The target is Escherichia coli flavodoxin/ferredoxin–NADP reductase, specifically its FAD-binding FR-type domain.

Target sequence: ADWVTGKVTKVQNWTDALFSLTVHAPVLPFTAGQFTKLGLEIDGERVQRAYSYVNSPDNPDLEFYLVTVPDGKLSPRLAALKPGDEVQVVSEAAGFFVLD

Starting nanobody, numbered sequentially along the chain: EVQLVESGGGLVQPGGSLRLSCAASGRTSLINAMAWYRQAPGKGRELVAGITRGGGTKYADSVKGRFTISRDNAKNTLYLQMNSLRPEDTAVYYCVANVQPFLRISLDDEDAFDYWGQGTLVTVSS

Backbone model:
Amino acid sequence: ADWVTGKVTKVQNWTDALFSLTVHAPVLPFTAGQFTKLGLEIDGERVQRAYSYVNSPDNPDLEFYLVTVPDGKLSPRLAALKPGDEVQVVSEAAGFFVLD
Amino acid sequence: EVQLVESGGGLVQPGGSLRLSCAASGRTSLINAMAWYRQAPGKGRELVAGITRGGGTKYADSVKGRFTISRDNAKNTLYLQMNSLRPEDTAVYYCVANVQPFLRISLDDEDAFDYWGQGTLVTVSS
Repeated sequence: ADWVTGKVTKVQNWTDALFSLTVHAPVLPFTAGQFTKLGLEIDGERVQRAYSYVNSPDNPDLEFYLVTVPDGKLSPRLAALKPGDEVQVVSEAAGFFVLD
Repeated sequence: EVQLVESGGGLVQPGGSLRLSCAASGRTSLINAMAWYRQAPGKGRELVAGITRGGGTKYADSVKGRFTISRDNAKNTLYLQMNSLRPEDTAVYYCVANVQPFLRISLDDEDAFDYWGQGTLVTVSS
């Protein structure tokens, strides 16, 4: 998969477990209901997980709602990002499980 | 935090049946989907069956008609009924859970699952 560099524009905590991440990144066009992957380099390796786009495809502000997994490698570090920090995003979105 | 504990694995003859259970505990209200993944010796992990909070299911083609995934929400327990077992079903079976909101993620993408149990071994051999 082709990865692009995104720039965090907003991080907002909603509950003790739920936060949102707003990112600008040169992703390919996608349709509503698709997801991508977010990644960070941690200890020299990319750690990645899949997250659904919650923004409309026409909105350049890419938005993800995330639950922090306390023992996880990725989501606690995503929650600690600040505006201006970088995050890797897969450029091509993928569909979800209902595919006929 | 969510914990997943599998049970029910074991040795069974071809054509036999097993029922796997996965007990979920902790912040189980966050769980949006659960699934069974398996890993045979020398192979990658693959989806066996998954179920969403809304009750939608997905099965690997290799198990359709033989395996049934189900969920008891009152007990926070996921089940896999495995019938007509074959030697190629031999694997470690993992219970997995997604806790991310807006369940638009494919059940057959292992990167969608935040929590993984330790696995239970199923051996199908005569």

All structures and binding changes here are a computational model's predictions, not experimental observations.

## Round 1

Imagine a binder that differs from the starting one only by G56S, R104T, S106D and A112F. How would its affinity compare?

Predicted affinity is slightly higher, and this becomes the parent sequence for further edits. R104 lay against target G33 and S52 and hydrogen-bonded to the Y53 backbone; the shorter threonine bonds to the G33 backbone and touches target F97. F112 reaches target F35 and A50, a plausible home for an aromatic ring, while S56 and D106 make no lasting contact. No single edit can take the credit.

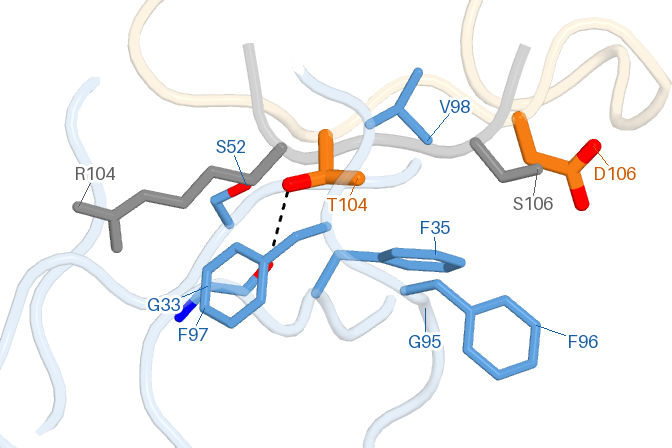
R104T and S106D near target G33, F35 and F97, with old side chains gray, new ones orange and target residues blue. Here and below, any dashes link polar atoms that lie close in one sampled model; some don't hold up in repeat predictions, and the text doesn't count them.

## Round 2

What about F102V: good idea or bad idea for binding?

Good idea: predicted affinity rises sharply, and the edit is kept. Phenylalanine rested on target Y65 and bonded through its backbone to target S52, whereas valine only grazes A50 and S52. Binder L103 takes over the S52 bond and P101 meets target L66, so the smaller residue may let the CDR3 loop settle better.

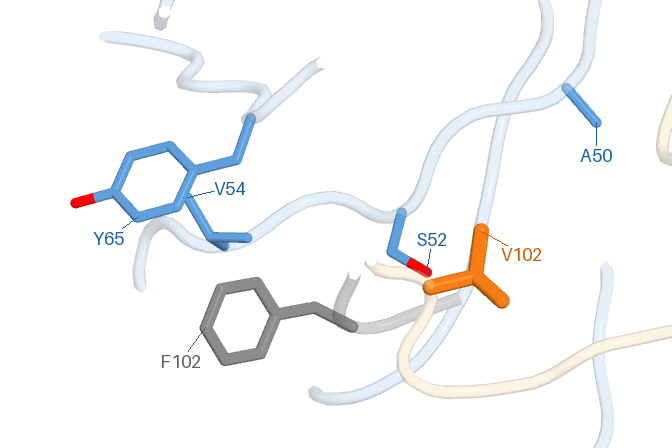
F102V beside target A50, S52, V54 and Y65.

## Round 3

True or false: the L103G variant and the parent sequence bind about equally?

False; the variant is predicted to bind worse and is set aside. Leucine sat against target G33 and S52, while glycine hardly reaches S52, and the backbone bond to that serine passes to binder T104. The lost packing probably outweighs T104's new contact with target F35.

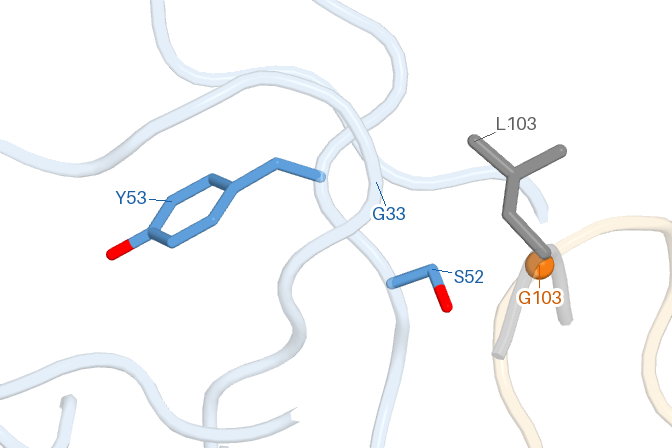
L103G beside target G33, S52 and Y53.

## Round 4

Is binding lower or higher after V99Y, F112Y, D114Y and Y115I?

Far lower in the prediction, so the parent sequence stays. Binder V99 touched target V67, F112 touched F35 and A50, and D114 and Y115 both leaned on V69. The variant has no reliably modelled placement. The new tyrosines may crowd these nonpolar patches, but no contacts confirm that.

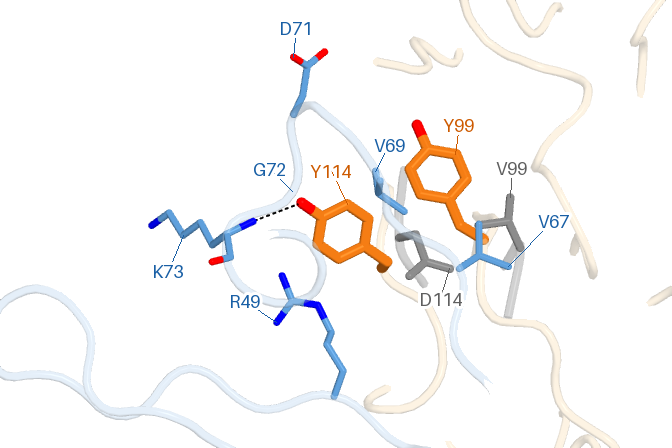
D114Y and V99Y near target V67, V69 and D71.

## Round 5

Do N98R and L103G together hurt or help binding?

They are predicted to help, and both enter the parent sequence. N98 had no stable partner, but the longer arginine hydrogen-bonds to the backbone of target A50. G103 keeps the backbone bond to target S52, and binder T104 adds bonds to the target backbone at G33 and F35, though some packing elsewhere is lost. Since L103G alone was unfavorable, arginine makes the difference in this glycine-bearing loop.

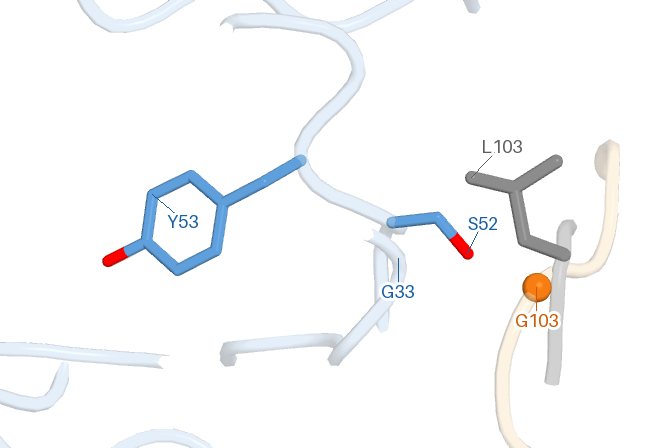
L103G with target G33, S52 and Y53.

## Round 6

Where does the combination R27Y, Q100M, G103S and I105L belong: stronger binder, weaker binder or no change?

It is a much weaker predicted binder, with no trustworthy pose, and is dropped. R27 only brushed target A17, but Q100 bonded to the backbone of target V67, and G103 and I105 made backbone bonds to target S52 and F96. Methionine lacks glutamine's hydrogen-bonding amide, one possible cause among several.

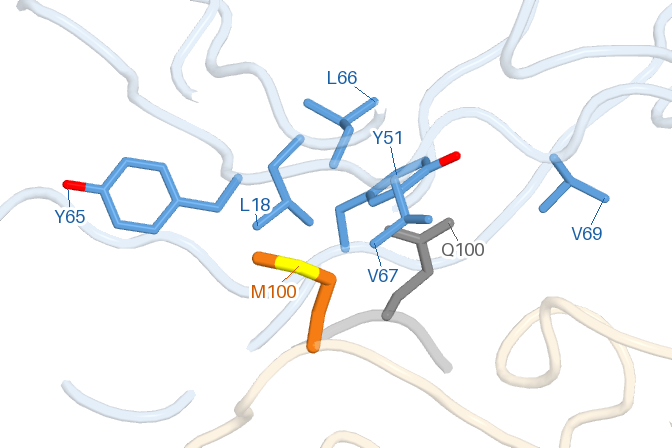
Q100M among target Y51, L66 and V67.

## Round 7

Suppose the parent sequence changes only by R98L and T104Y. How does affinity compare?

Computed affinity is far lower, and neither edit is kept. Leucine cannot supply arginine's bond to target A50. T104 nestled among target G33, Q34 and G95 to F97, bonding to the backbones of G33, F35 and A94. Tyrosine touches F35, G95 and F96 without those bonds, presumably because its hydroxyl sits too far out.

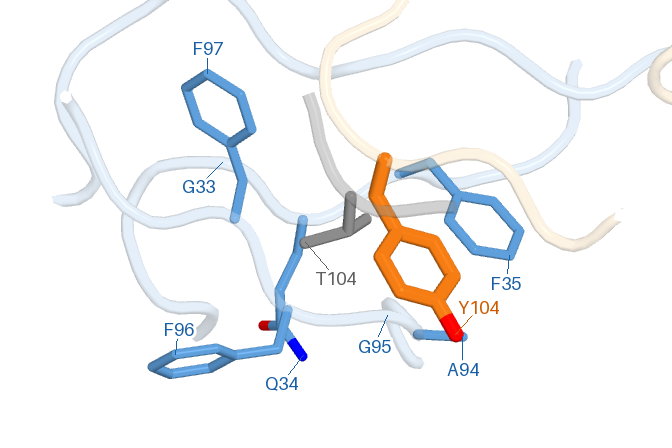
T104Y among target G33, F35, A94, G95 and F96.

## Round 8

Is G103R a good or bad idea for binding?

A bad one; predicted binding drops steeply, so glycine stays. Arginine retains the backbone bond to target S52 and adds packing against target G33 and L99, but binder T104 loses its backbone pairing with G33 and V99 leaves target V67. Leucine served well here earlier, so arginine's charge or reach may matter more than simply having a side chain.

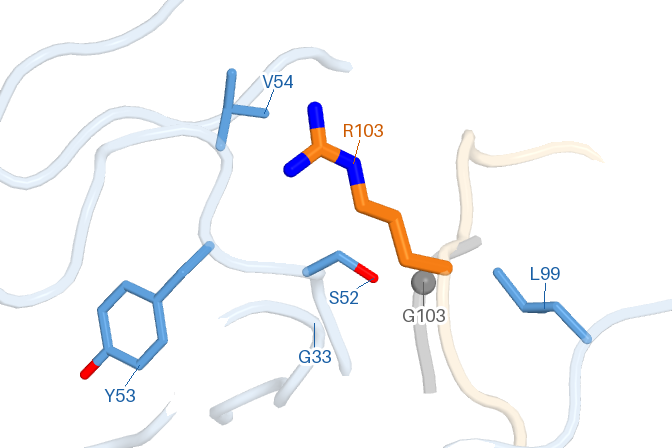
G103R near target G33, S52 and L99.

## Round 9

A variant with T52N, R98N, T104Y and D106S binds about as well as the parent sequence. True or false?

False; it binds far worse in the model and is discarded. Binder T52 and S56 had bonded to target D100, and both links vanish. So do R98's bond to target A50, T104's bonds to the target backbone and D106's contact with target F35. The losses are too widespread to blame on one edit.

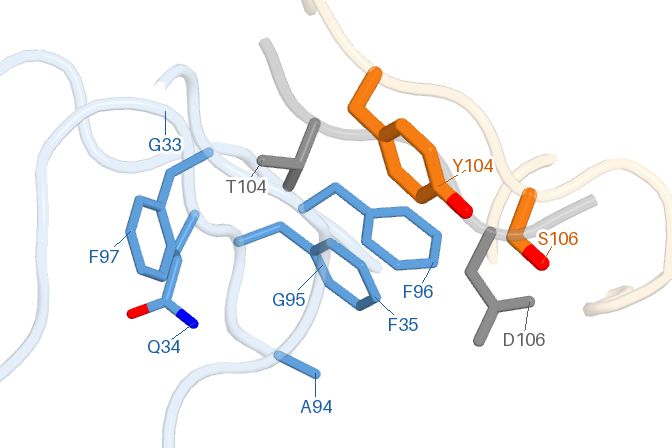
T104Y and D106S near target G33, F35, G95 and F96.

## Round 10

Do S56Y, Q100L, G103N and T104H leave binding lower or higher?

Much lower, as predicted by the model, and the parent sequence stands. Each replaced residue made hydrogen bonds: S56 to target L99 and D100, Q100 to V67, G103 to S52, and T104 to G33, F35 and A94. Bulkier or nonpolar replacements plausibly disrupt these, though the new pose is too uncertain to tell.

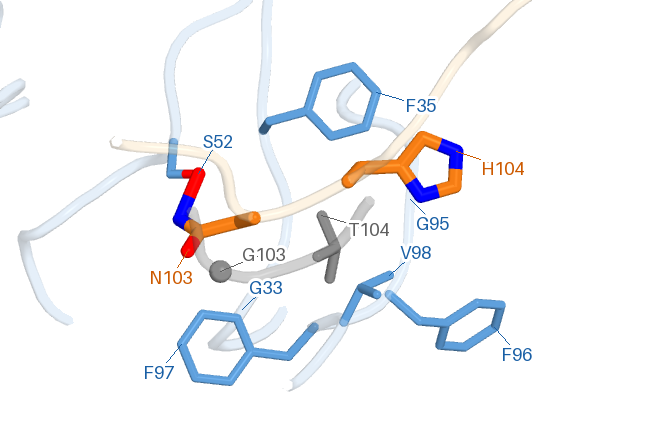
T104H and G103N near target G33, F35 and S52.

## Round 11

Does combining R98L, V102I, I105G and D109E hurt or help?

It hurts predicted binding badly and is not carried forward. V102 had little contact, but R98 bonded to target A50, I105 lay against target V98, and D109 formed a salt bridge with target K37. Glutamate preserves the charge, whereas leucine and glycine remove the interacting groups. Without a dependable pose, the cause stays open.

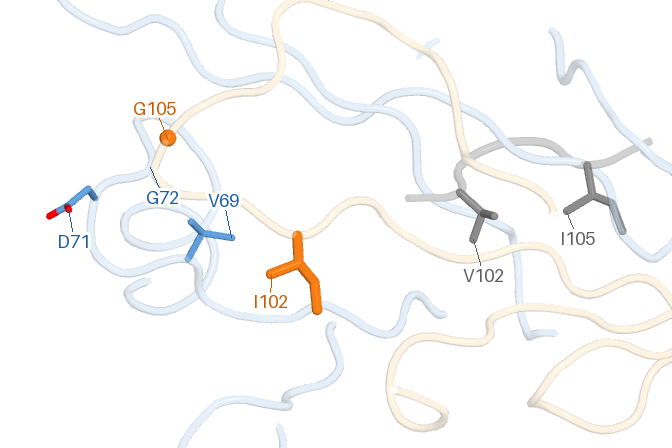
I105G and V102I, with the old binder laid onto the new pose, near target V69, D71 and G72.

## Round 12

Would you file T52N with I105L under stronger, weaker or unchanged?

Weaker, by a large predicted margin, so both are left behind. Leucine preserves isoleucine's backbone bond to target F96 and its packing on V98. However, binder positions 52 and 56 lose their bonds to target D100, and T104 loses its bond to F35. A new backbone bond from binder T57 to D100 apparently cannot compensate.

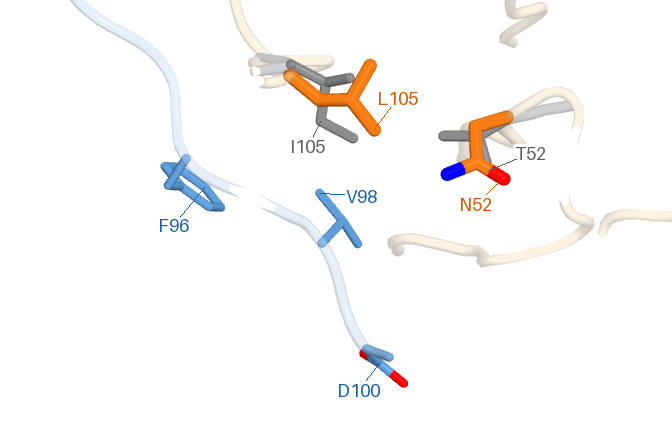
I105L and T52N with target F96, V98 and D100.

## Round 13

Picture the parent sequence with just T104A and D106Y. What happens to affinity?

It is expected to be far lower, and the pair is rejected. Alanine keeps the backbone pairing with target G33 and touches G95, but loses threonine's other bonds, as fits a missing hydroxyl. Y106 contacts target F35, as aspartate did. Either edit could contribute.

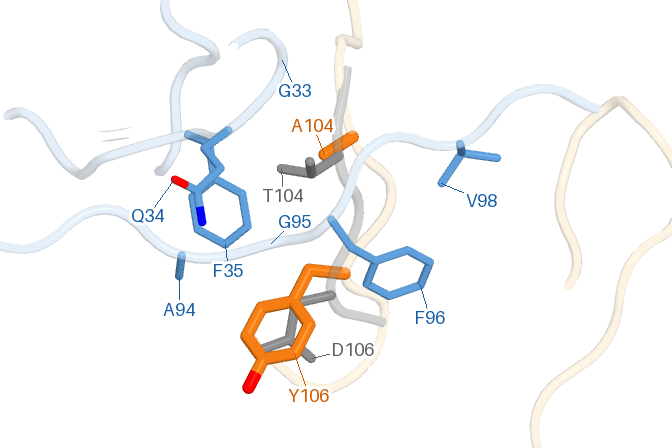
T104A and D106Y near target G33, F35, A94 and G95.

## Round 14

And Q100V: good idea or bad?

Bad; modelled binding falls a long way, and glutamine remains. Q100 stretched along target Y51 and V67 and bonded to the V67 backbone. Valine is shorter and has no amide, and the variant cannot be placed with confidence. This lone edit suggests that the site needs glutamine's reach, its polarity or both.

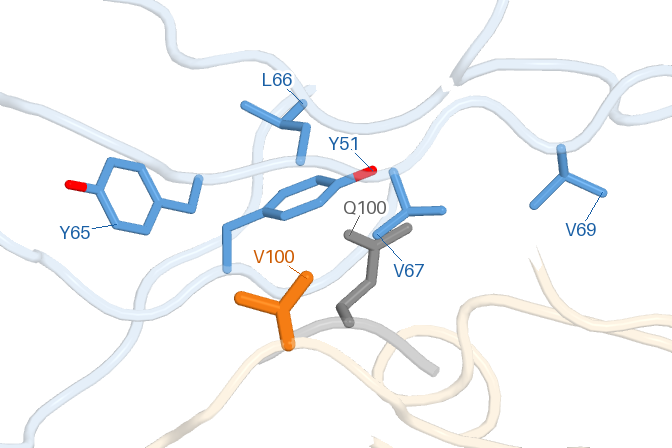
Q100V among target Y51, Y65, L66 and V67.

## Round 15

Is it true that R98N, G103L, T104G and D106S together leave binding about the same?

No; predicted binding is worse, and the parent sequence is retained. The bond to target A50 and threonine's network disappear, and S106 merely skims target F35. L103 touches target G33 and keeps the S52 bond. Restoring the earlier binder pairing of N98 and L103 may soften the loss, though this is not tested separately.

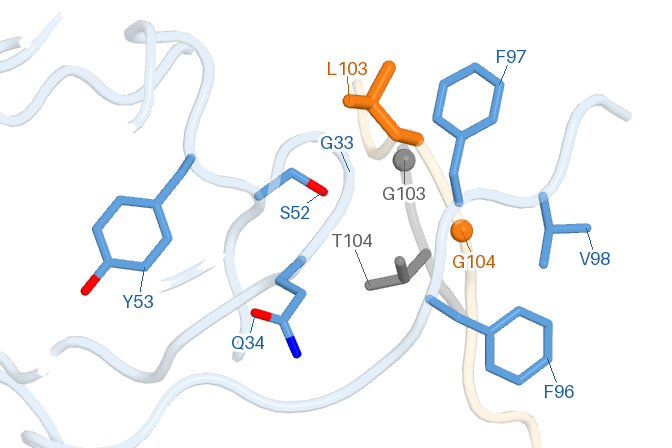
T104G and G103L near target G33, S52 and V98.

## Round 16

After R98S, is binding lower or higher?

Far lower by prediction, so arginine is kept. Serine is probably too short to reach the backbone of target A50, and the model finds no convincing pose. Asparagine and leucine also missed that bond, which points to a need for a long hydrogen-bond donor.

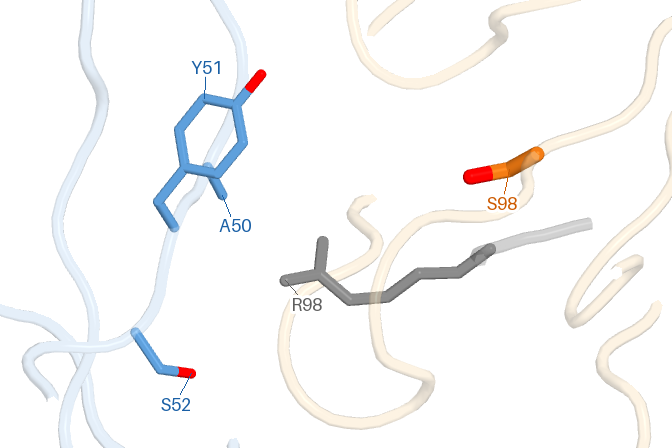
R98S beside target A50, Y51 and S52.

## Round 17

Does D106Y hurt or help binding?

It hurts greatly in the model and is not adopted. Both residues lie against target F35, so the local contact does not explain the result. Elsewhere, binder T52 and S56 release target D100, and V99 moves from target V67 to V69. The larger ring may nudge the binder out of alignment.

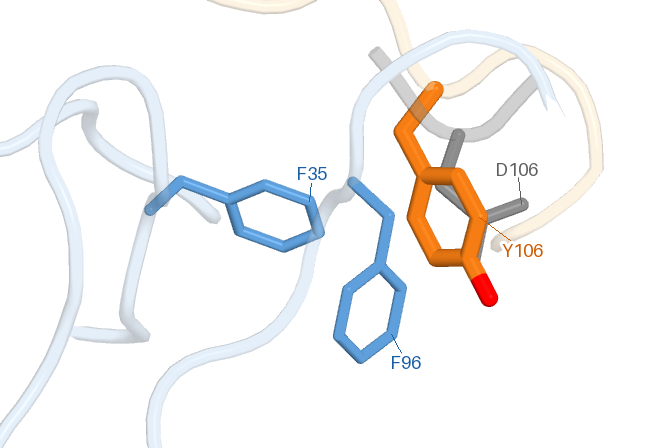
D106Y beside target F35 and F96.

## Round 18

Stronger, weaker or no change: which fits R98N, T104G, I105L and D106S?

Much weaker in predicted binding, leaving the parent sequence in place. The pose shifts: G104 bonds to target S52, and L105 pairs with the backbone of target F97 instead of F96. S106 still touches target F35, but position 98 loses target A50, and binder T52 and S56 lose D100. Fresh packing on target F97 and L99 seems a poor substitute.

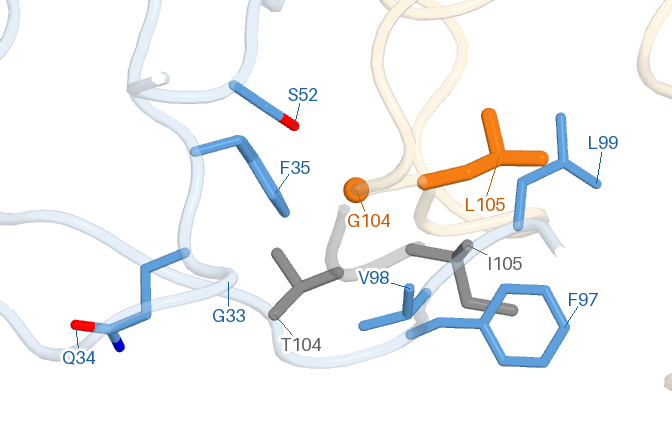
T104G and I105L near target S52, F97, V98 and L99.

## What the target favors

The best design comes from round 5. It carries G56S, N98R, F102V, L103G, R104T, S106D and A112F, and is predicted to bind far better than the starting nanobody, with a confidently modelled interface.

Final sequence: EVQLVESGGGLVQPGGSLRLSCAASGRTSLINAMAWYRQAPGKGRELVAGITRGGSTKYADSVKGRFTISRDNAKNTLYLQMNSLRPEDTAVYYCVARVQPVGTIDLDDEDFFDYWGQGTLVTVSS

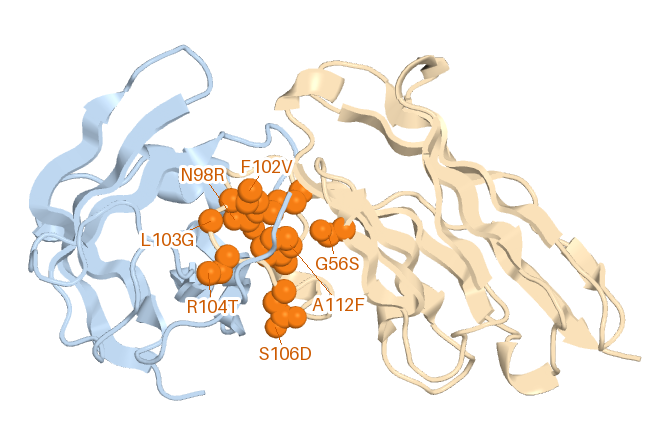
The whole final complex, with the target pale blue, the binder pale orange and side chains that differ from the start as orange spheres.

The predictions favor a CDR3 that hydrogen-bonds to the target's backbone: a long arginine at 98 for target A50, glutamine at 100 for V67, and a compact threonine at 104 for G33, F35 and A94. Between them, they prefer valine to phenylalanine at 102, and accept glycine at 103 alongside R98.

Around this core, the favored binder keeps small hydroxyl side chains at 52 and 56 for target D100, and aspartates at 109 and 111 for target K37. Binder V99, I105, F112 and Y115 cover the nonpolar target residues V67, V98, F35 and V69, respectively. These surrounding roles rest on modelled contacts, as none is tested alone.

The predictions argue against shortening binder residues 98 or 100, placing arginine at 103 or tyrosine at 106, and giving up the hydrogen bonds around T104 in exchange for packing.